# Mutations in a minibinder against a beta-lactamase hydrolase-like protein

The target is a beta-lactamase hydrolase-like protein with a phosphatase-like domain, from Pseudomonadota. The site spans loops and helices, mixing arginines with exposed nonpolar side chains.

Target sequence, possibly a single domain of the protein: MTLHYKWLTQTVATAAQIHPGDLPAIAAHGFKTLINNRPDGEGGPNQPTSKELEEAAREHGIAYVYLPVVPMRYTREQVEAMAQHLKTAATPVLAFCRSGARTEQLFHFTQQLG

Starting minibinder, 81 residues: GELSPVAREMLRRIQDLAENLEEIFNVQWDMLQGGDEERRRRETREEREERRRRLRRDFMAVAEIELEAMYEELQRVIREQ

In silico complex, binder last:
Amino acid sequence: MTLHYKWLTQTVATAAQIHPGDLPAIAAHGFKTLINNRPDGEGGPNQPTSKELEEAAREHGIAYVYLPVVPMRYTREQVEAMAQHLKTAATPVLAFCRSGARTEQLFHFTQQLG
Amino acid sequence: GELSPVAREMLRRIQDLAENLEEIFNVQWDMLQGGDEERRRRETREEREERRRRLRRDFMAVAEIELEAMYEELQRVIREQ
Repeated sequence: MTLHYKWLTQTVATAAQIHPGDLPAIAAHGFKTLINNRPDGEGGPNQPTSKELEEAAREHGIAYVYLPVVPMRYTREQVEAMAQHLKTAATPVLAFCRSGARTEQLFHFTQQLG
Repeated sequence: GELSPVAREMLRRIQDLAENLEEIFNVQWDMLQGGDEERRRRETREEREERRRRLRRDFMAVAEIELEAMYEELQRVIREQ
């Protein structure tokens, strides 16, 4: 499977749903951190769980962050947490949700704090 | 037809977002304003309105993309039942 992602900055990229089988390609592309913005269960039984993705990321030496957000309904705490992770994470960062759109919007909200 | 519990919840989330976009944006805008009191004091009303209009435009564009993706996923779940 080809890995599809979009750069938001030189160090942060977004993608649609990531599956455990994508982790080798994610590592090969040089990503150091994977951020999962998608709540477990949202897409039904075929959606990988955060636990499965955390284990796959660990196996490939990729740092893993689970920061689930509901589309369009971000809390201030969630935006602040995302901003903090983006500030401290090993780069490049790949962040994802269902389509990437939610993650991209959350990233833009982190730029509006302050 | 009767939807599964998973499909019903997915549909509910789609409808909630679609029917409440403006209210949801207003809540998000208000949340963002509380984080930078210094900017608020120095920003003119016109500058703030321009920033709000840009943010709203981007919000609505992302919402449309998300709604389309949510609906496509719902259709797939229904077909696989």

Binder helix 1 lies along target M72, R73, Y74, R76 and F109. Helix 3 meets target P71, M72 and the arginines R38, R98 and R102.

All structures and binding effects here are inferred by computation, not measured. Each mutant is made from, and compared with, the working design, meaning the best design so far.

## E66->N

Binder E66, in helix 3, rests against target P71 and forms a salt bridge with target R102. With asparagine in its place, computed binding goes down sharply. The mutant has no reliable modelled pose, but a shorter, neutral side chain probably cannot replace the charge pair.

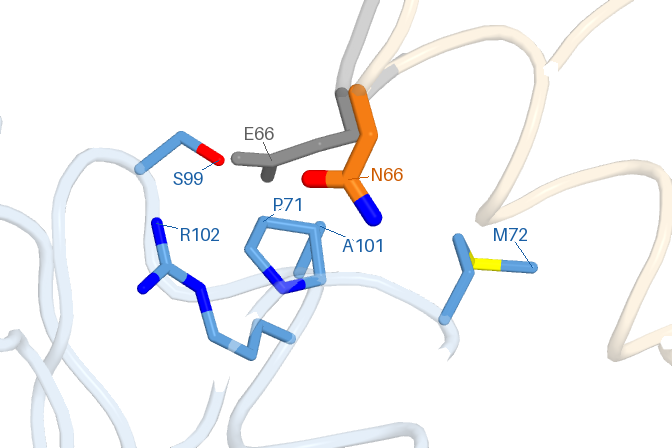
E66->N, with the old side chain in gray, the new one in orange, and target P71, M72, S99, A101 and R102 in blue. Here and below, any dashes link polar atoms that lie close in one sampled model; the description keeps to bonds found in a majority of the models.

## Q28->Y

In helix 1, binder Q28 hydrogen-bonds to the backbone of target Y74 and touches both Y74 and F109. The tyrosine mutant comes out behind in the prediction. Its placement is uncertain, though a rigid ring may be too bulky beside the target's own aromatic residues.

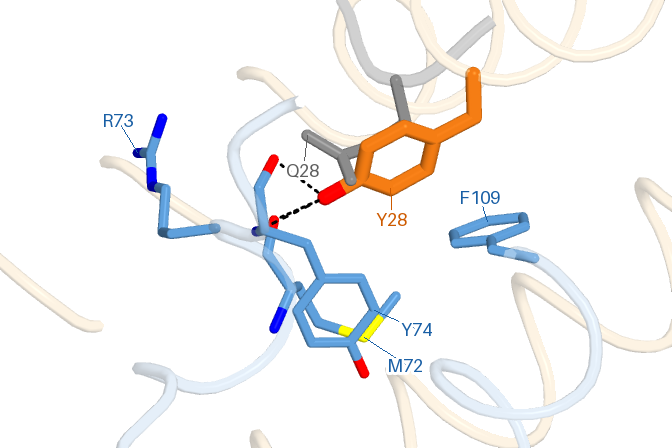
Q28->Y beside target M72, R73, Y74 and F109.

## E66->K

Lysine reverses the charge of binder E66, the partner of target R102 and neighbor of P71. This mutation is predicted to be severely damaging. No dependable pose emerges, and repulsion between the lysine and the arginine is a likely cause.

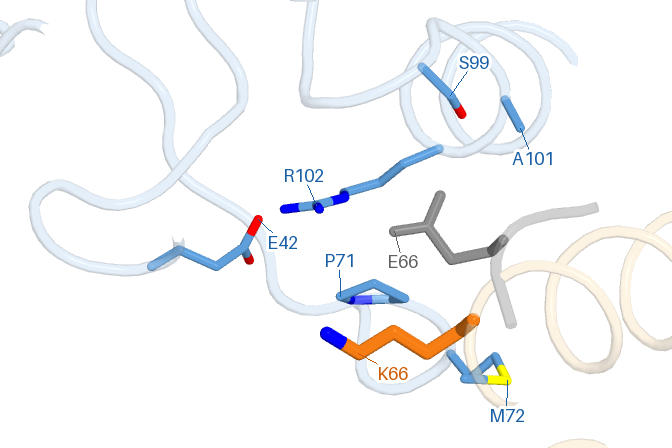
E66->K among target E42, P71, M72 and R102.

## E66->R

Arginine puts a guanidinium group where binder E66 meets target P71 and R102. The mutant comes out far behind in the prediction. Its contacts cannot be assigned with confidence, but it presumably shares lysine's charge problem while needing more room.

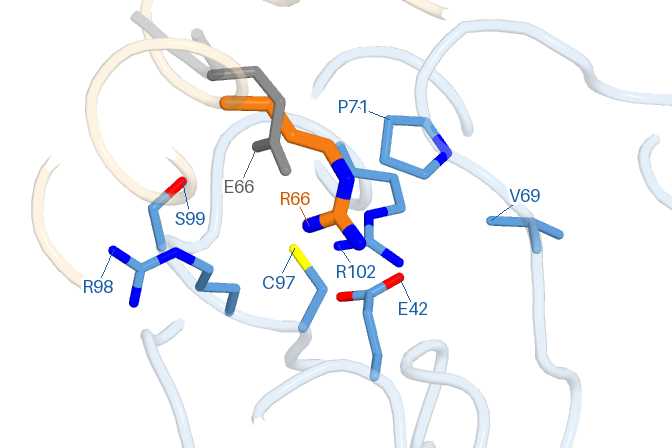
E66->R laid onto the working design's pose, near target E42, P71, R98 and R102.

## Q28->M

Methionine removes the amide of binder Q28, which bonds to the target Y74 backbone and lies against Y74 and F109. The mutation is predicted to be tolerated, with no clear gain, and is not kept. Methionine touches both aromatic residues without the hydrogen bond, while some packing elsewhere on target P71, M72 and F109 drops away. A flexible chain of suitable size may matter more here than the bond.

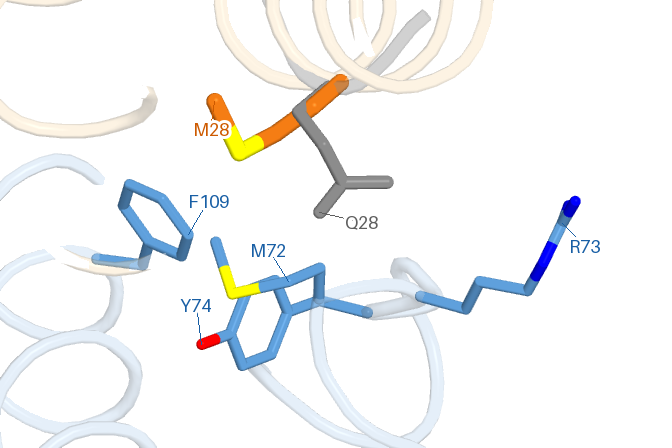
Q28->M with target M72, R73, Y74 and F109.

## F59->W

Binder F59, in helix 3, sits against target M72, and tryptophan enlarges its ring. Computed binding stays about level, so phenylalanine remains. Tryptophan meets the same methionine and finds no further partner, which may be why its extra surface adds nothing.

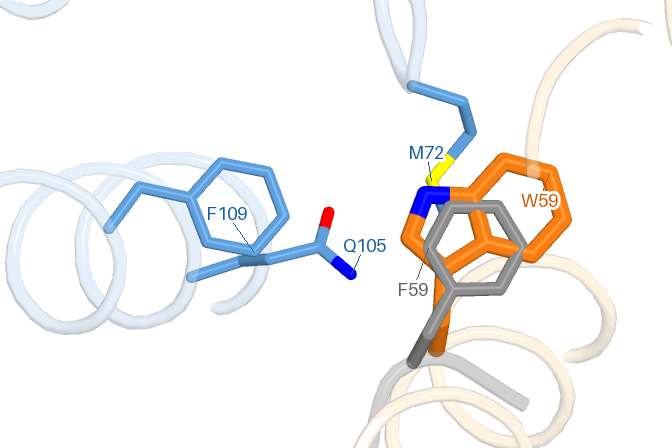
F59->W near target M72, Q105 and F109.

## E66->Q

Glutamine keeps the length of binder E66, beside target P71, but removes the charge that pairs with target R102. It is predicted to destabilize the complex. The pose is unresolved, but a penalty for so similar a shape points to the charge. Retaining the length may explain why the loss is milder than with asparagine.

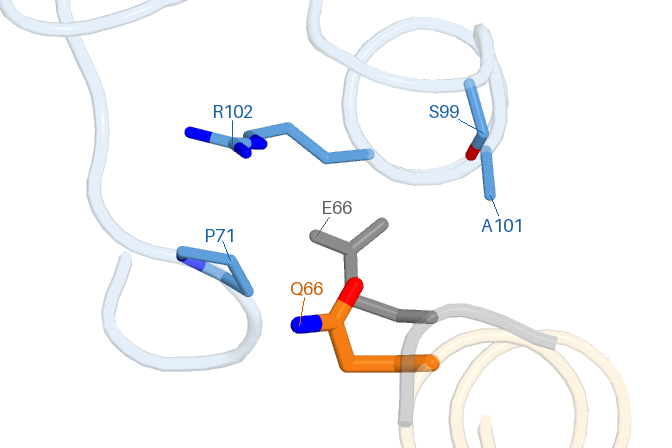
E66->Q beside target P71, S99, A101 and R102.

## E73->W

Further along helix 3, binder E73 forms salt bridges with target R38 and R98 and lies against G43. With tryptophan there, computed binding goes down. The model gives no trustworthy arrangement, but a large neutral ring seems a poor substitute for an acid between arginines.

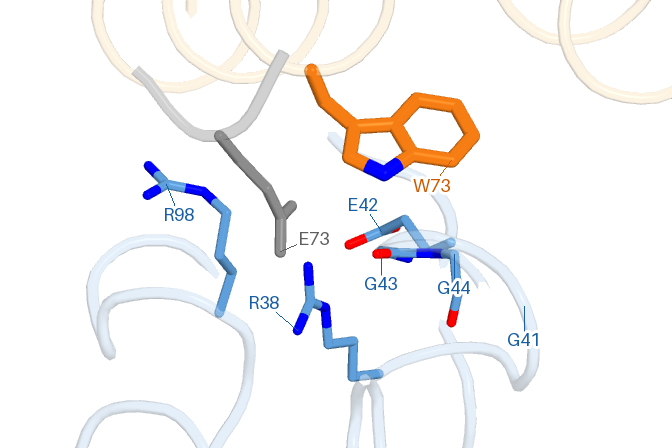
E73->W with target R38, R98 and the loop from G41 to G44.

## L32->Y

Tyrosine replaces binder L32, a helix 1 residue touching target F109 and Q112. The mutant comes out about even in the prediction and is set aside. Tyrosine keeps both partners, suggesting that either side chain can cover this patch. Elsewhere, binder Q28 moves its hydrogen bond to the target M72 backbone, and binder V62 loses touch with target A101 and Q105.

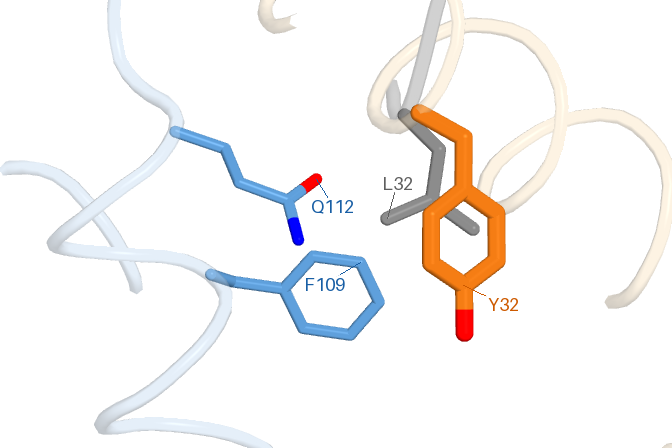
L32->Y near target F109 and Q112, with the earlier binder laid onto the new pose.

## E66->P

Proline takes the place of binder E66, which touches target P71 and pairs with R102. Computed binding goes down steeply. The mutant cannot be placed reliably. Besides lacking the charge, proline has no backbone amide hydrogen and may distort helix 3.

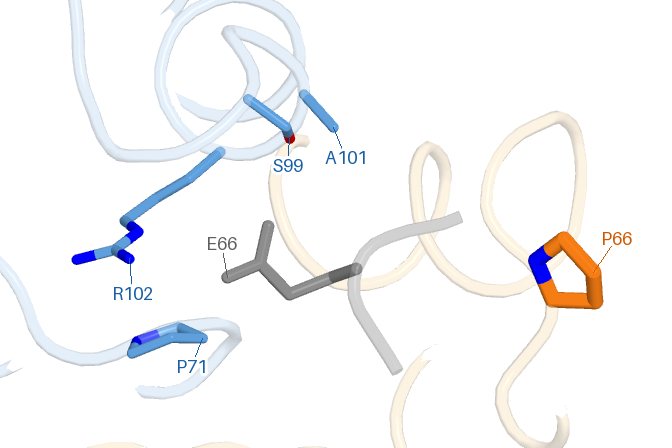
E66->P laid onto the working design's pose, near target P71, S99, A101 and R102.

## M31->E

Binder M31, in helix 1, leans on target R76 and F109, and its backbone hydrogen-bonds to that arginine. Glutamate here is predicted to be strongly advantageous, and this mutant becomes the working design.

E31 keeps the backbone bond but gives up methionine's packing. Binder L32 trades target Q112 for Y74 and R76, and binder Q28 shifts its hydrogen bond from the backbone of target Y74 to that of M72. An acid plausibly suits the positive surroundings of target R76, but no salt bridge appears, so the contacts do not fully explain the size of the gain.

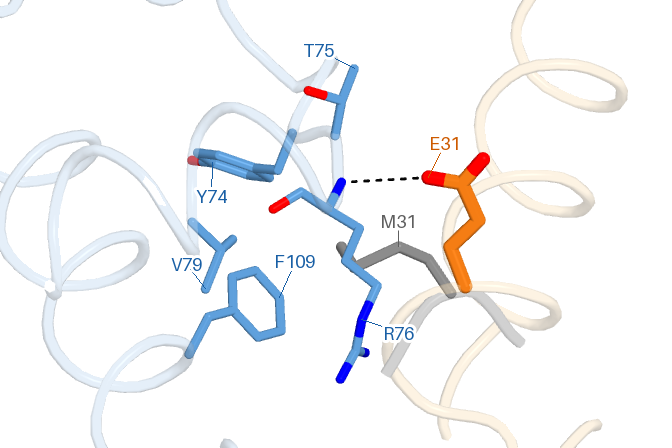
M31->E beside target Y74, T75, R76, V79 and F109.

## E80->Q

Glutamine neutralizes binder E80, near the end of helix 3, which has no consistent target partner in the working design. Computed binding is essentially unchanged, and glutamate stays. Q80 hydrogen-bonds to target N46, but this bond apparently adds little.

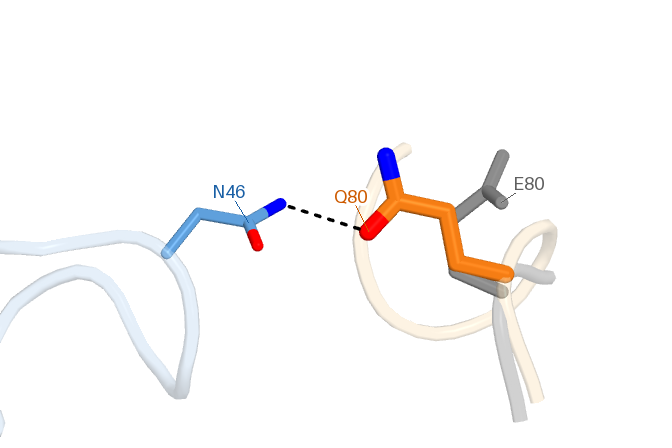
E80->Q next to target N46.

## E73->Q

In the working design, binder E73 pairs with target R38 and rests on G43. Turning its acid into an amide is predicted to destabilize the complex greatly. The new contacts are uncertain, but since glutamine has nearly the same shape, the missing negative charge is the likely cause.

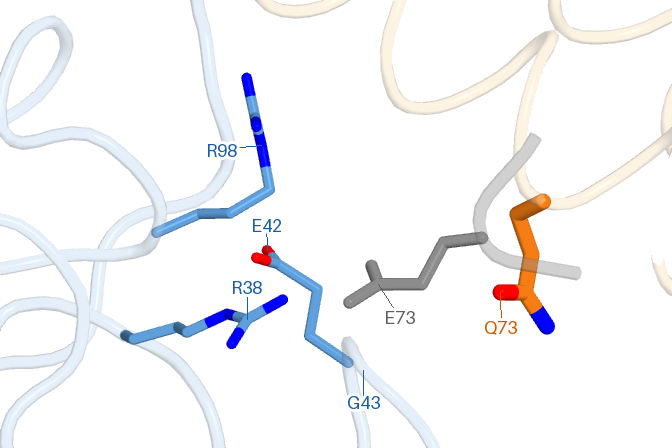
E73->Q among target R38, E42, G43 and R98.

## E73->D

Aspartate shortens binder E73 by one carbon, keeping the charge beside target R38 and G43. The mutant comes out ahead in the prediction and becomes the working design.

D73 forms salt bridges with both target R38 and R98 and lies against G43 and R98. Binder V62 and I65 gain contact with target A101, although binder E66 gives up a salt bridge it had formed with target R98. The shorter acid may fit better between the two arginines, supplying the charge that glutamine and tryptophan lack.

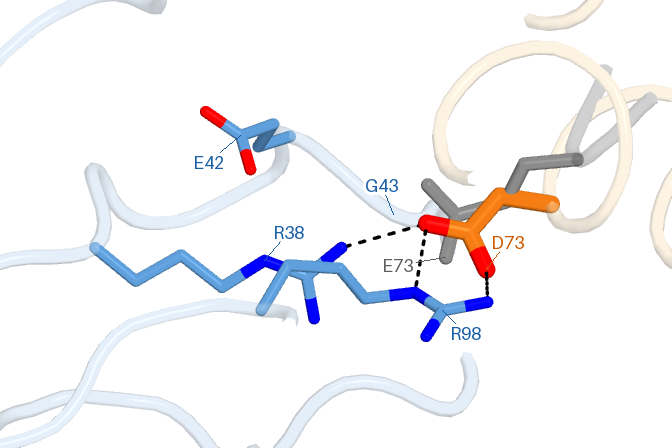
E73->D among target R38, E42, G43 and R98.

## D58->Q

Binder D58, in helix 3, only grazes target Q105. A longer, neutral glutamine is predicted to be tolerated, without benefit, and is not carried forward. Q58 finds no lasting partner, which suggests that this position contributes little to the interface.

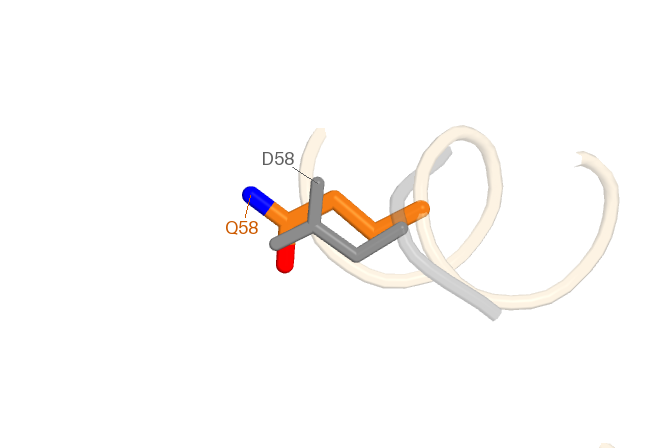
D58->Q, with no target residue close enough to be drawn.

## M70->G

Glycine removes the side chain of binder M70, which lies against target P71 from helix 3. Computed binding goes down, so methionine stays. G70 makes no consistent contact, and several helix 1 contacts rearrange. The cost probably reflects lost nonpolar packing on the proline, and perhaps glycine's tendency to loosen a helix.

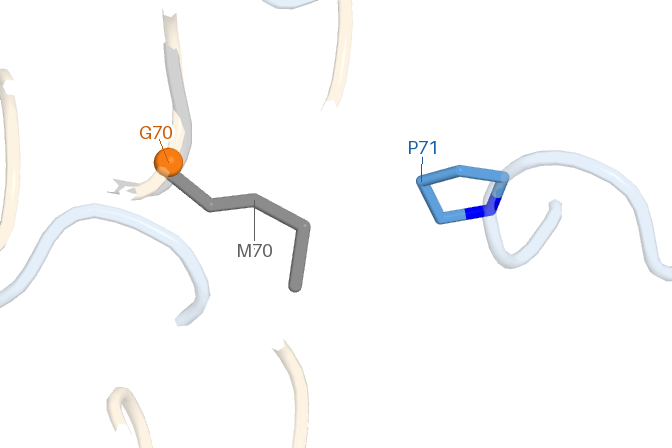
M70->G beside target P71.

## E66->Y

Binder E66 now touches target P71, M72 and R102 and still forms its salt bridge with the arginine. Tyrosine at this position is predicted to be very damaging. Its ring covers P71 and M72 but loses R102, and binder V62 and I65 come away from target A101. Packing alone seems unable to make up for the charge pair.

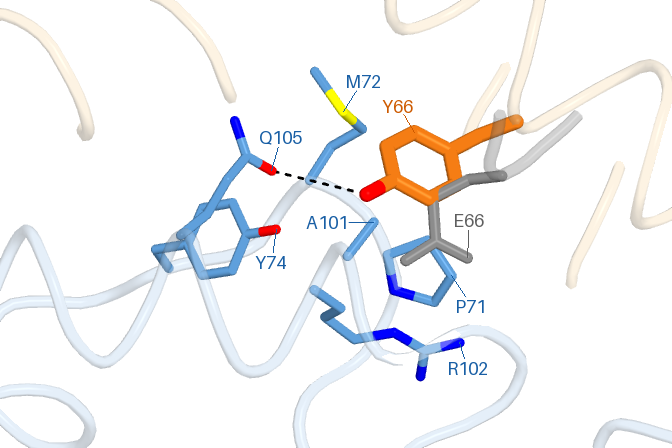
E66->Y with target P71, M72, Y74, A101, R102 and Q105.

## L55->F

Binder L55, in helix 3, has no regular contact with the target. Replacing it with phenylalanine is predicted to stabilize the complex, and the mutation joins the working design.

F55 reaches target F109, and the added contact between two nonpolar rings is a plausible source of the gain. Helix 1 also adjusts: binder Q28 regains its bond to the target Y74 backbone and binder E31 meets target T75, while binder L32 leaves target T75, R76 and V79.

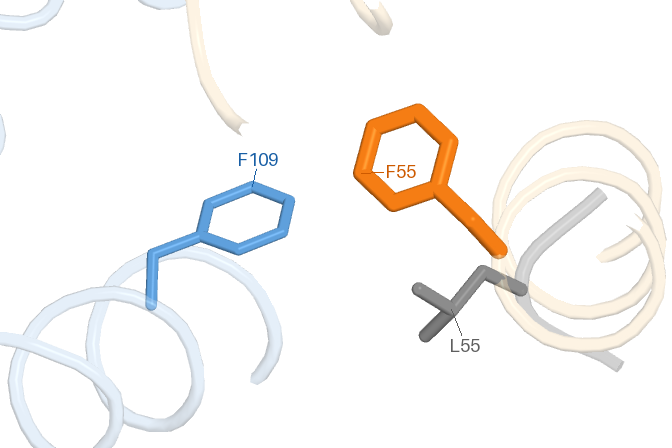
L55->F beside target F109.

## The design with M31->E, L55->F and E73->D

The best design of the series carries these three mutations. It comes out far ahead of the starting minibinder in the prediction, and its interface is modelled with confidence.

Final sequence: GELSPVAREMLRRIQDLAENLEEIFNVQWDELQGGDEERRRRETREEREERRRRFRRDFMAVAEIELEAMYEDLQRVIREQ

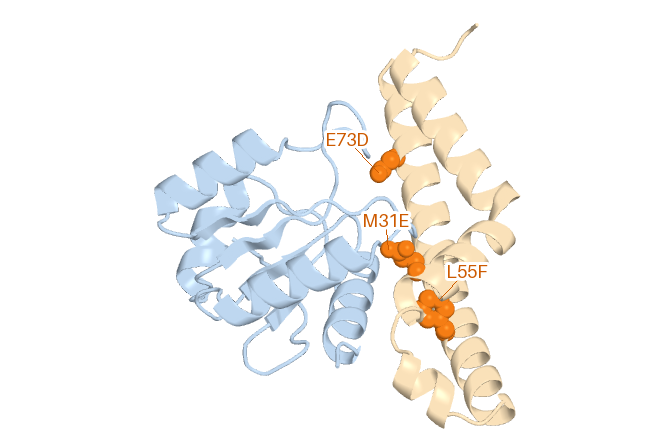
The final complex, with the target in pale blue, the binder in pale orange, and the side chains from M31->E, L55->F and E73->D as orange spheres.

## What this target wants from a binder

Above all, the predictions favor acids facing the target's arginines. Binder position 66 needs glutamate opposite target R102, as every replacement tried falls behind. Position 73 needs an acid between target R38 and R98, preferably aspartate. At position 31, near target R76, glutamate is strongly favored over methionine, though the reason is less clear.

The predictions also favor covering the target's nonpolar patches, with binder F55 on target F109 and binder M70 on target P71. Binder L17, F59, V62 and A63 gather around target M72, although only F59 is varied here. Binder position 28 suits a flexible glutamine or methionine, while tyrosine at 32, tryptophan at 59 and glutamine at 58 or 80 make little computed difference.

The changes to avoid in the binder are removing the negative charge at 66 or 73, placing a positive charge or proline at 66, introducing tyrosine at 28, and cutting position 70 back to glycine.